# Editing a nanobody against a YdhG-like protein

Target, a YdhG-like domain-containing protein from Bacilli: MTKAITTVDQYIAAAPAERQATLKKVRQTIKAVLPEAVEKISYQMPTYHQGETIVHFACAKQHLGFYPTPSAITAFQEDLQPYKTSKGAVQFPFAQPIPYELIAVMTAWRLAEVKNKHA

Starting nanobody: QVQLVESGGGLVQPGGSLRLSCAASGFSISSPSIKLLGWFRQAPGQGLEAVAAIYPNAGRTYYADSVKGRFTISRDNSKNTLYLQMNSLRAEDTAVYYCAAGLKYALFRPDAIPYWGQGTLVTVSS

Predicted complex (target, then binder):
């Protein structure tokens, strides 16, 4: 079965062609913030783990799903106001520019939160 | 009373440099409640644009694409001052520059930012 996705390379390659450039840029954005994180697939999503899970992302049909945990969703609620959010997730529509810097700062915030827990 | 006062604006030739300063009083820029320290600009007839920001609690800076590699934001907590080093200036950098301090992560929601300076004019012209 060609659907056994176990790496983020495979995840992106299996995504619709028109989304692949965006997913690569999201991946690069997160990796630049988390150079020491383990990149893996968890819950069928690209996942970044350093001490604990920092963030996930997912390619939905019409949006990028970003999963930075409930604490980050609460902390960034002002800048997230234009987007649909749930307890631990936000939807970034592909029809609009993806806010790569917001993804980056939320990812960095999560790493700092995790480090403060273990300090 | 909270105050932010910008200085260092002026007339400069294209390719030149300026350093803007923003002296804060009535609060500490190192307070844990400060989520955002930023520089915004408004060119004549244009909307407000976020130029650069520090997120103290996330250890990260933001730069608008138009200024990346040319501008550097920094701060000196002991002087309670935020800075913007502006190099390789271009005519399109001409604007009134404002510093701001936010209690929420609201870089793209400037209406939610409570503390603003009065602005300093930067003119880039030959």
């Amino acid at each position: 079965m060609t659907k056994a996705i176990t790496t983020v390379d495979q995840y992106i390659a299996a995504a619709p062609a028109e989304r692949q450039a965006t997913l690569k840029k999201v991946r690069q954005t997160i990796k630049a913030v988390l150079p020491e994180a383990v990149e893996k697939i968890s819950y069928q999503m690209p996942t970044y783990h350093q001490g604990e899970t920092i963030v996930h992302f997912a390619c939905a049909k019409q949006h990028l799903g970003f999963y930075p945990t409930p604490s980050a969703i609460t902390a960034f609620q002002e800048d997230l106001q234009p987007y649909k959010t749930s307890k631990g997730a936000v939807q970034f529509p592909f029809a609009q520019p993806i806010p790569y810097e917001l993804i980056a700062v939320m990812t960095a915030w999560r790493l700092a939160e995790v480090k403060n827990k273990h300090a | 009373q909270v105050q932010l006062v910008e200085s260092g604006g002026g007339l400069v030739q294209p390719g030149g440099s300026l350093r803007l300063s923003c002296a804060a009083s009535g609060f500490s820029i190192s307070s844990p409640s400060i989520k955002l320290l930023g520089w915004f600009r408004q060119a004549p007839g244009q909307g407000l644009e976020a130029v650069a920001a520090i997120y103290p609690n996330a250890g990260r800076t933001y730069y608008a694409d138009s200024v990346k590699g040319r501008f550097t934001i920094s701060r000196d907590n002991s002087k309670n001052t935020l800075y913007l080093q502006m190099n390789s200036l271009r005519a399109e950098d001409t604007a009134v520059y404002y510093c701001a301090a936010g209690l929420k992560y609201a870089l793209f929601r400037p209406d939610a930012i409570p503390y603003w300076g009065q602005g300093t004019l930067v003119t880039v012209s030959s």

The site is largely helical. The binder's CDR2 meets the target around Glu101, Val105, Ala108 and Trp109, while CDR3 covers target Phe76 and the acidic pair Glu78 and Asp79.

All structures and outcomes here are computed, not measured. Numbering is sequential along each chain, and residues belong to the binder unless marked as the target's.

## Trial 1: R60Y

Arg60 in CDR2 forms a salt bridge with target Glu101 and lies against target Ala104, Val105 and Ala108. R60Y tightens the predicted hold and becomes the reference, the design that later edits build on. Tyrosine keeps the packing and hydrogen-bonds to target Glu101, while Arg109 gains hydrogen bonds to target Asp79 and Gln81. A ring probably suits this nonpolar patch.

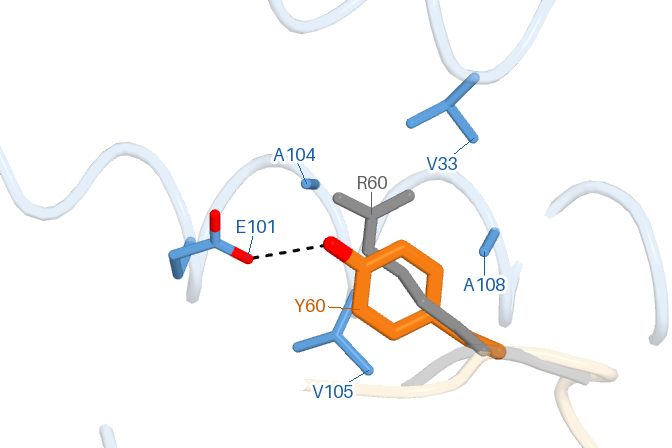
R60Y near target Glu101, Ala104, Val105 and Ala108, with the old side chain gray, the new one orange and target residues blue. The close-ups each come from a single predicted structure, whose polar contacts are dashed; the text counts only contacts that most of the models share.

## Trial 2: L107H

Leu107 in CDR3 hydrogen-bonds through its backbone to target Asp79. The L107H variant is predicted to bind less tightly than the reference. Histidine only grazes that aspartate, and Ala106 and Arg109 lose their packing against target Glu78, so leucine may help position the loop.

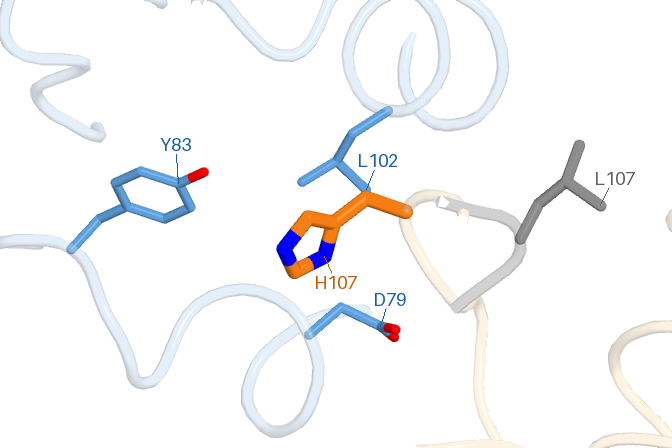
L107H near target Asp79, Tyr83 and Leu102, with the old binder overlaid on the new pose.

## Trial 3: Y105R

Tyr105 in CDR3 rests against target Ala75, Phe76 and Trp109, hydrogen-bonding to the last. With Y105R, the modelled binder engages far less tightly than the reference. Of those partners, arginine keeps only target Phe76. A flexible, charged chain seems a poor match for this aromatic patch.

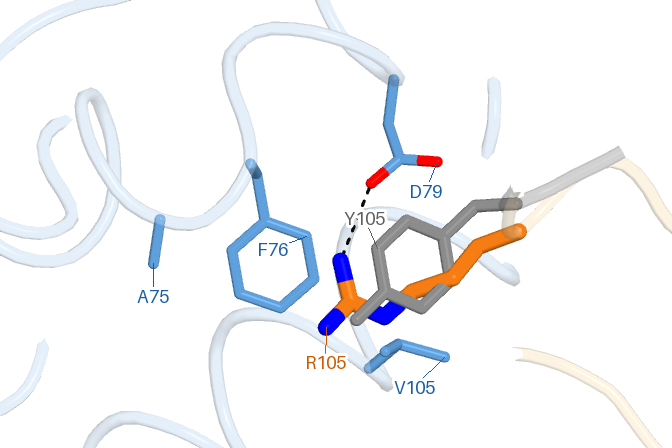
Y105R, overlaid near target Ala75, Phe76, Asp79 and Val105.

## Trial 4: Y105G

This edit removes the same tyrosine's side chain from target Ala75, Phe76 and Trp109. It leaves the predicted hold far looser than the reference's. Glycine merely brushes the surface, and new packing by Tyr55 and Phe108 apparently cannot replace the ring.

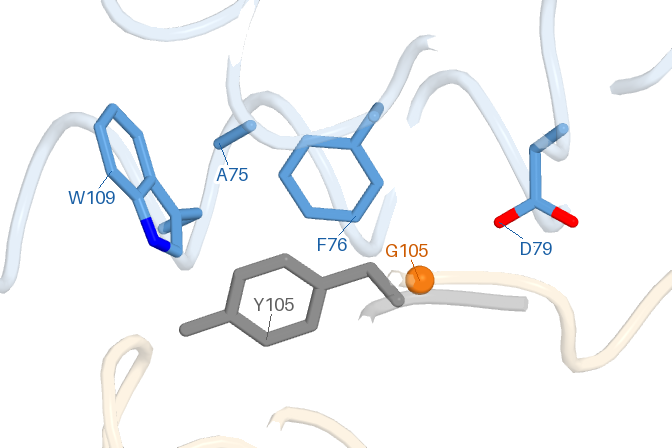
Y105G near target Ala75, Phe76, Asp79 and Trp109.

## Trial 5: A58F/F108N

Ala58 in CDR2 touches target Ala108 and Trp109, while Phe108 in CDR3 meets target Asp79 through packing and a backbone hydrogen bond. The double variant is predicted to bind about as tightly as the reference, which stays. Phe58 additionally reaches target Ala112, whereas Asn108 makes only glancing contacts. A gain may cancel a loss, but neither edit is tested alone.

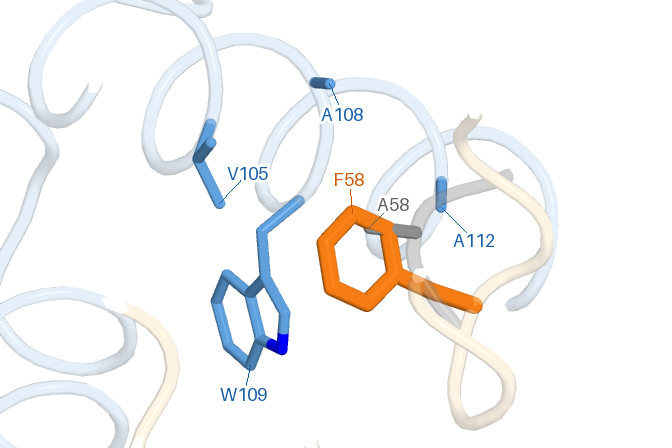
A58F near target Val105, Ala108, Trp109 and Ala112.

## Trial 6: F108A

Here Phe108, lying against target Asp79, shrinks to alanine. The modelled binder engages far less tightly than the reference. The backbone hydrogen bond survives, but the packing goes, as do Arg109's hydrogen bonds to target Asp79 and Gln81. The ring probably helps seat the surrounding loop.

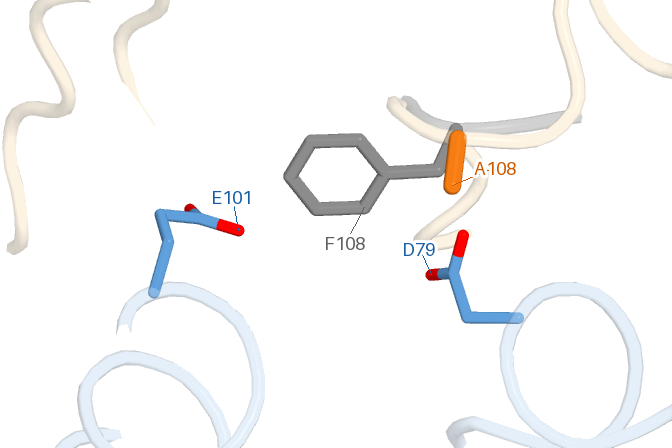
F108A near target Asp79 and Glu101.

## Trial 7: N57P

Asn57 in CDR2 only skims target Ala112. N57P leaves the computed hold far looser than the reference's. Proline makes no lasting contact, but so small a loss hardly explains the result. Its constrained backbone may distort CDR2.

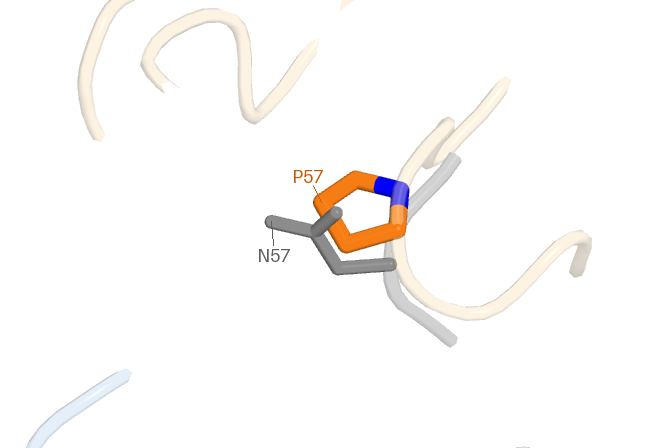
N57P, overlaid, with no target residue close enough to draw.

## Trial 8: S31D/T61I

Neither Ser31 in CDR1 nor Thr61 in CDR2 touches the target consistently. The S31D/T61I variant is predicted to bind more tightly and becomes the reference. Neither new residue makes a stable contact, so the contacts do not explain the gain, and neither edit can be credited alone.

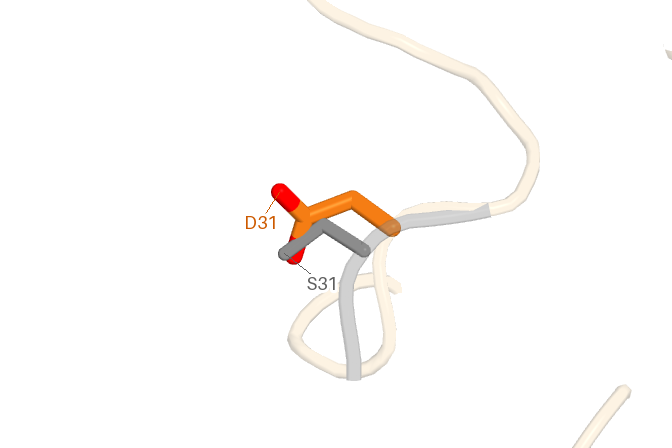
S31D, with no target residue close enough to draw.

## Trial 9: Y55L

Tyr55 in CDR2 sits against target Val105. With Y55L, the binder is expected to engage less tightly than the reference. Leucine still reaches that valine, but Ala58 loses target Ala108, and Ala106 and Arg109 lose target Glu78. The larger ring may help set how both loops land.

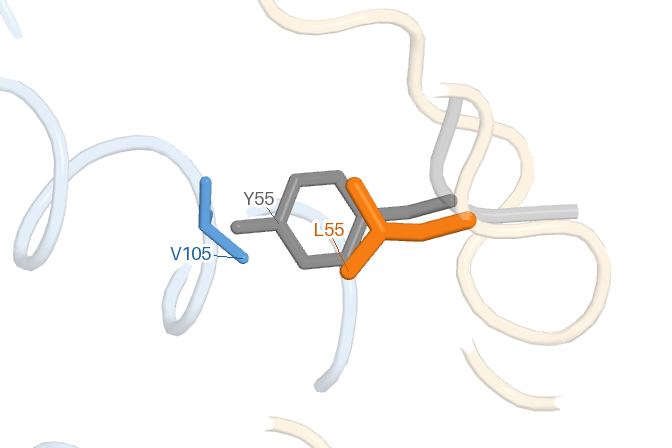
Y55L beside target Val105.

## Trial 10: R109N

Arg109 in CDR3 lies along target Glu78 and Gln81, hydrogen-bonding to the latter and, through its backbone, to target Asp79. R109N loosens the predicted hold relative to the reference. Asparagine finds no steady partner and the binder shifts, taking Tyr60 off target Ala104 and Val105. Arginine's reach, and perhaps its charge, seem to anchor this acidic edge.

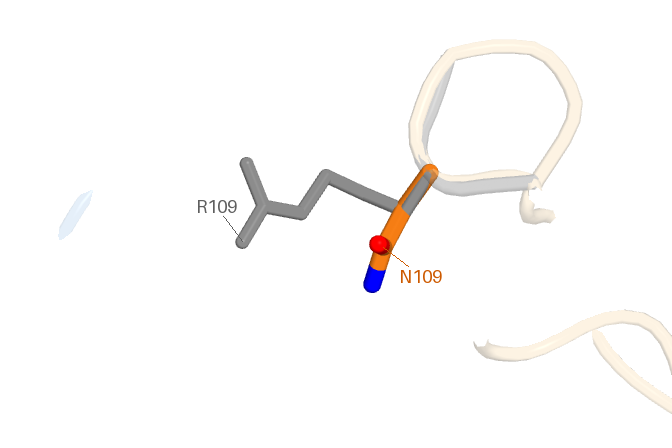
R109N, overlaid, with no target residue close enough to draw.

## Trial 11: Y55G/R109P

This pair replaces Tyr55, on target Val105, and Arg109, beside target Glu78, Asp79 and Gln81. The variant is predicted to bind far less tightly than the reference. No reliable pose emerges, so its contacts cannot be read. Disturbing both loops at once is a plausible cause.

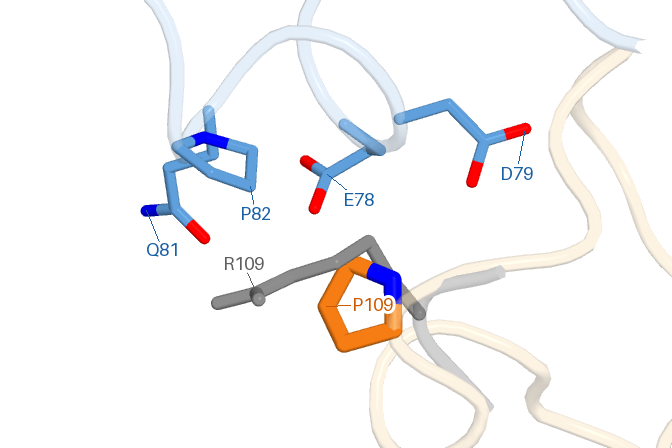
R109P laid onto the earlier design's pose, near target Glu78, Asp79, Gln81 and Pro82.

## Trial 12: A106H

Ala106 in CDR3 touches target Glu78. Bearing A106H, the modelled binder engages far less tightly than the reference. Histidine gains a hydrogen bond to target Asp79, but Leu107 loses its own, and Tyr105 leaves target Ala75. The extra bulk probably unsettles its neighbors.

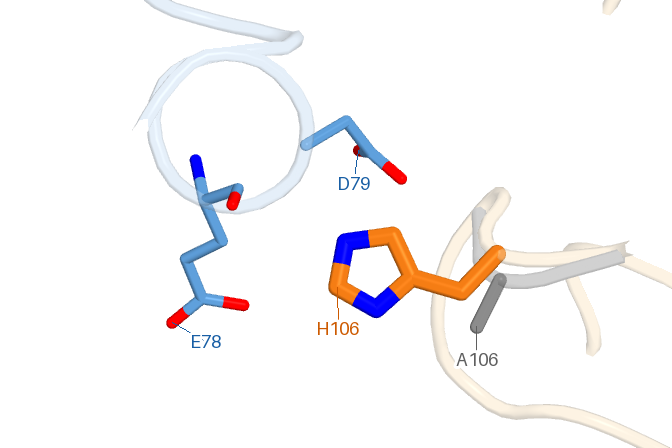
A106H, overlaid near target Glu78 and Asp79.

## Trial 13: A58W

Ala58 offers only a methyl side chain to target Ala108 and Trp109. A58W tightens the predicted hold and becomes the reference. Tryptophan spans target Phe76, Val105, Trp109 and Ala112, and Phe108 now also meets target Glu101, Leu102 and Val105. Covering more nonpolar surface likely outweighs the packing lost by Tyr60 and Ala106.

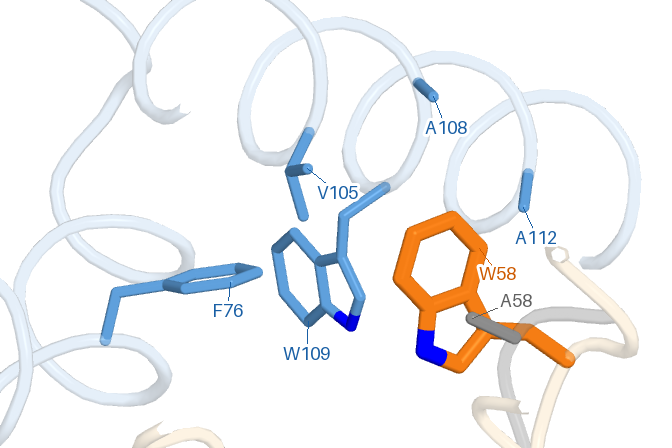
A58W, overlaid near target Phe76, Val105, Ala108, Trp109 and Ala112.

## Trial 14: Y105E/R109F

Tyr105 still contacts target Ala75, Phe76 and Trp109, while Arg109 now lies along target Asp79, Gln81 and Pro82. The double variant is predicted to bind far less tightly than the reference. Glu105 keeps only target Phe76, and Phe109 lacks arginine's hydrogen bond to target Gln81. Both may contribute, since each makes the loop more negative beside acidic target residues.

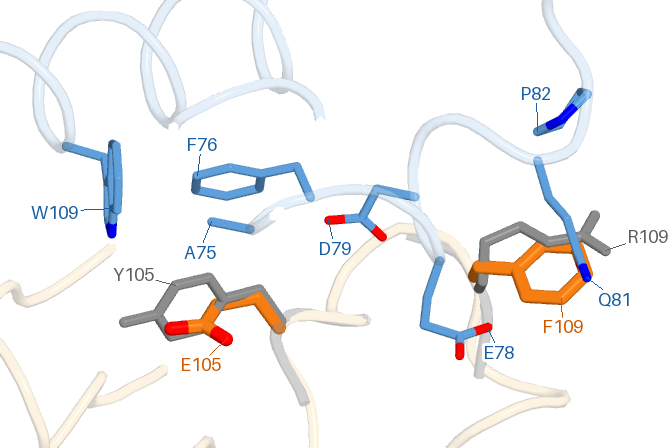
Y105E/R109F near target Phe76, Glu78, Asp79, Gln81 and Trp109.

## Trial 15: Y105F/L107Y

Tyr105 hydrogen-bonds to target Trp109, and Leu107's backbone to target Asp79. With both edits, the binder is expected to engage far less tightly than the reference. Phe105 preserves the packing but loses the hydrogen bond, while Tyr107 keeps the backbone bond. The missing hydroxyl, the bulk at position 107, or both could be responsible.

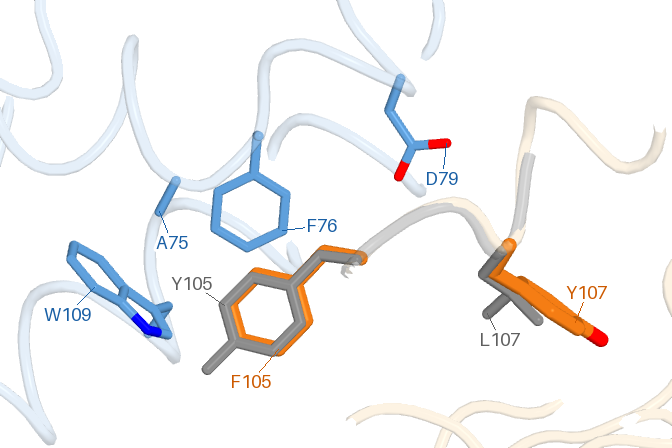
Y105F/L107Y near target Ala75, Phe76, Asp79 and Trp109.

## Trial 16: Y60M

In the current reference, Tyr60 rests only on target Ala108. Y60M leaves the computed hold looser. Methionine touches both target Val105 and Ala108, so lost contacts are not the explanation. As with the earlier arginine, a flexible chain may fit less well than a rigid ring.

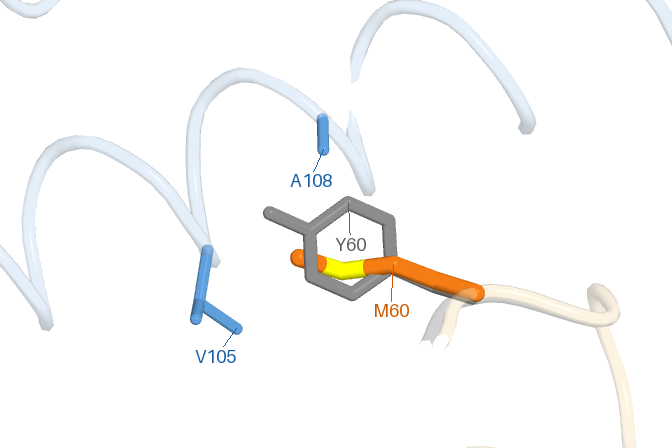
Y60M near target Val105 and Ala108.

## Trial 17: F108W

Phe108 now nestles against target Asp79, Glu101, Leu102 and Val105. The F108W variant is predicted to bind far less tightly than the reference. Tryptophan loses target Val105, positions 107 and 108 lose their backbone bonds to target Asp79, and Tyr105 loses packing against target Ala75 and Trp109. The larger ring probably pushes CDR3 out of place.

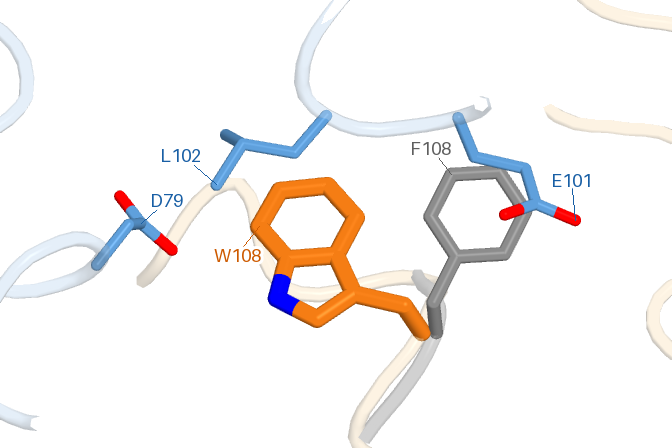
F108W, overlaid near target Asp79, Glu101 and Leu102.

## What this target wants

The best design carries S31D/A58W/R60Y/T61I and is predicted to bind far more tightly than the start, with a confidently modelled interface.

Final sequence: QVQLVESGGGLVQPGGSLRLSCAASGFSISDPSIKLLGWFRQAPGQGLEAVAAIYPNWGYIYYADSVKGRFTISRDNSKNTLYLQMNSLRAEDTAVYYCAAGLKYALFRPDAIPYWGQGTLVTVSS

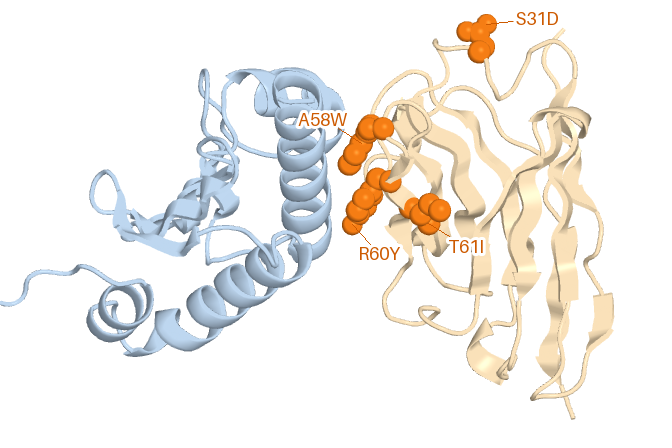
The final complex, with the target pale blue, the binder pale orange and side chains that differ from the start as orange spheres.

In CDR2, the predictions favor aromatic side chains over the target's nonpolar helical face: Tyr55, Trp58 and Tyr60. Away from the contacts, Asp31 and Ile61 are supported only as a pair.

In CDR3, they favor the starting loop. Tyr105 supplies a ring and a hydrogen bond to target Trp109, Ala106 stays small, and Phe108 suits its space better than alanine or tryptophan. Arg109 reaches target Gln81, and the backbones of Leu107, Phe108 and Arg109 all bond to target Asp79.

The predictions argue against proline at binder position 57, losing the ring at 105, shortening 109, and adding bulk that disturbs the backbone bonds around target Asp79, even when the new side chain makes a contact of its own.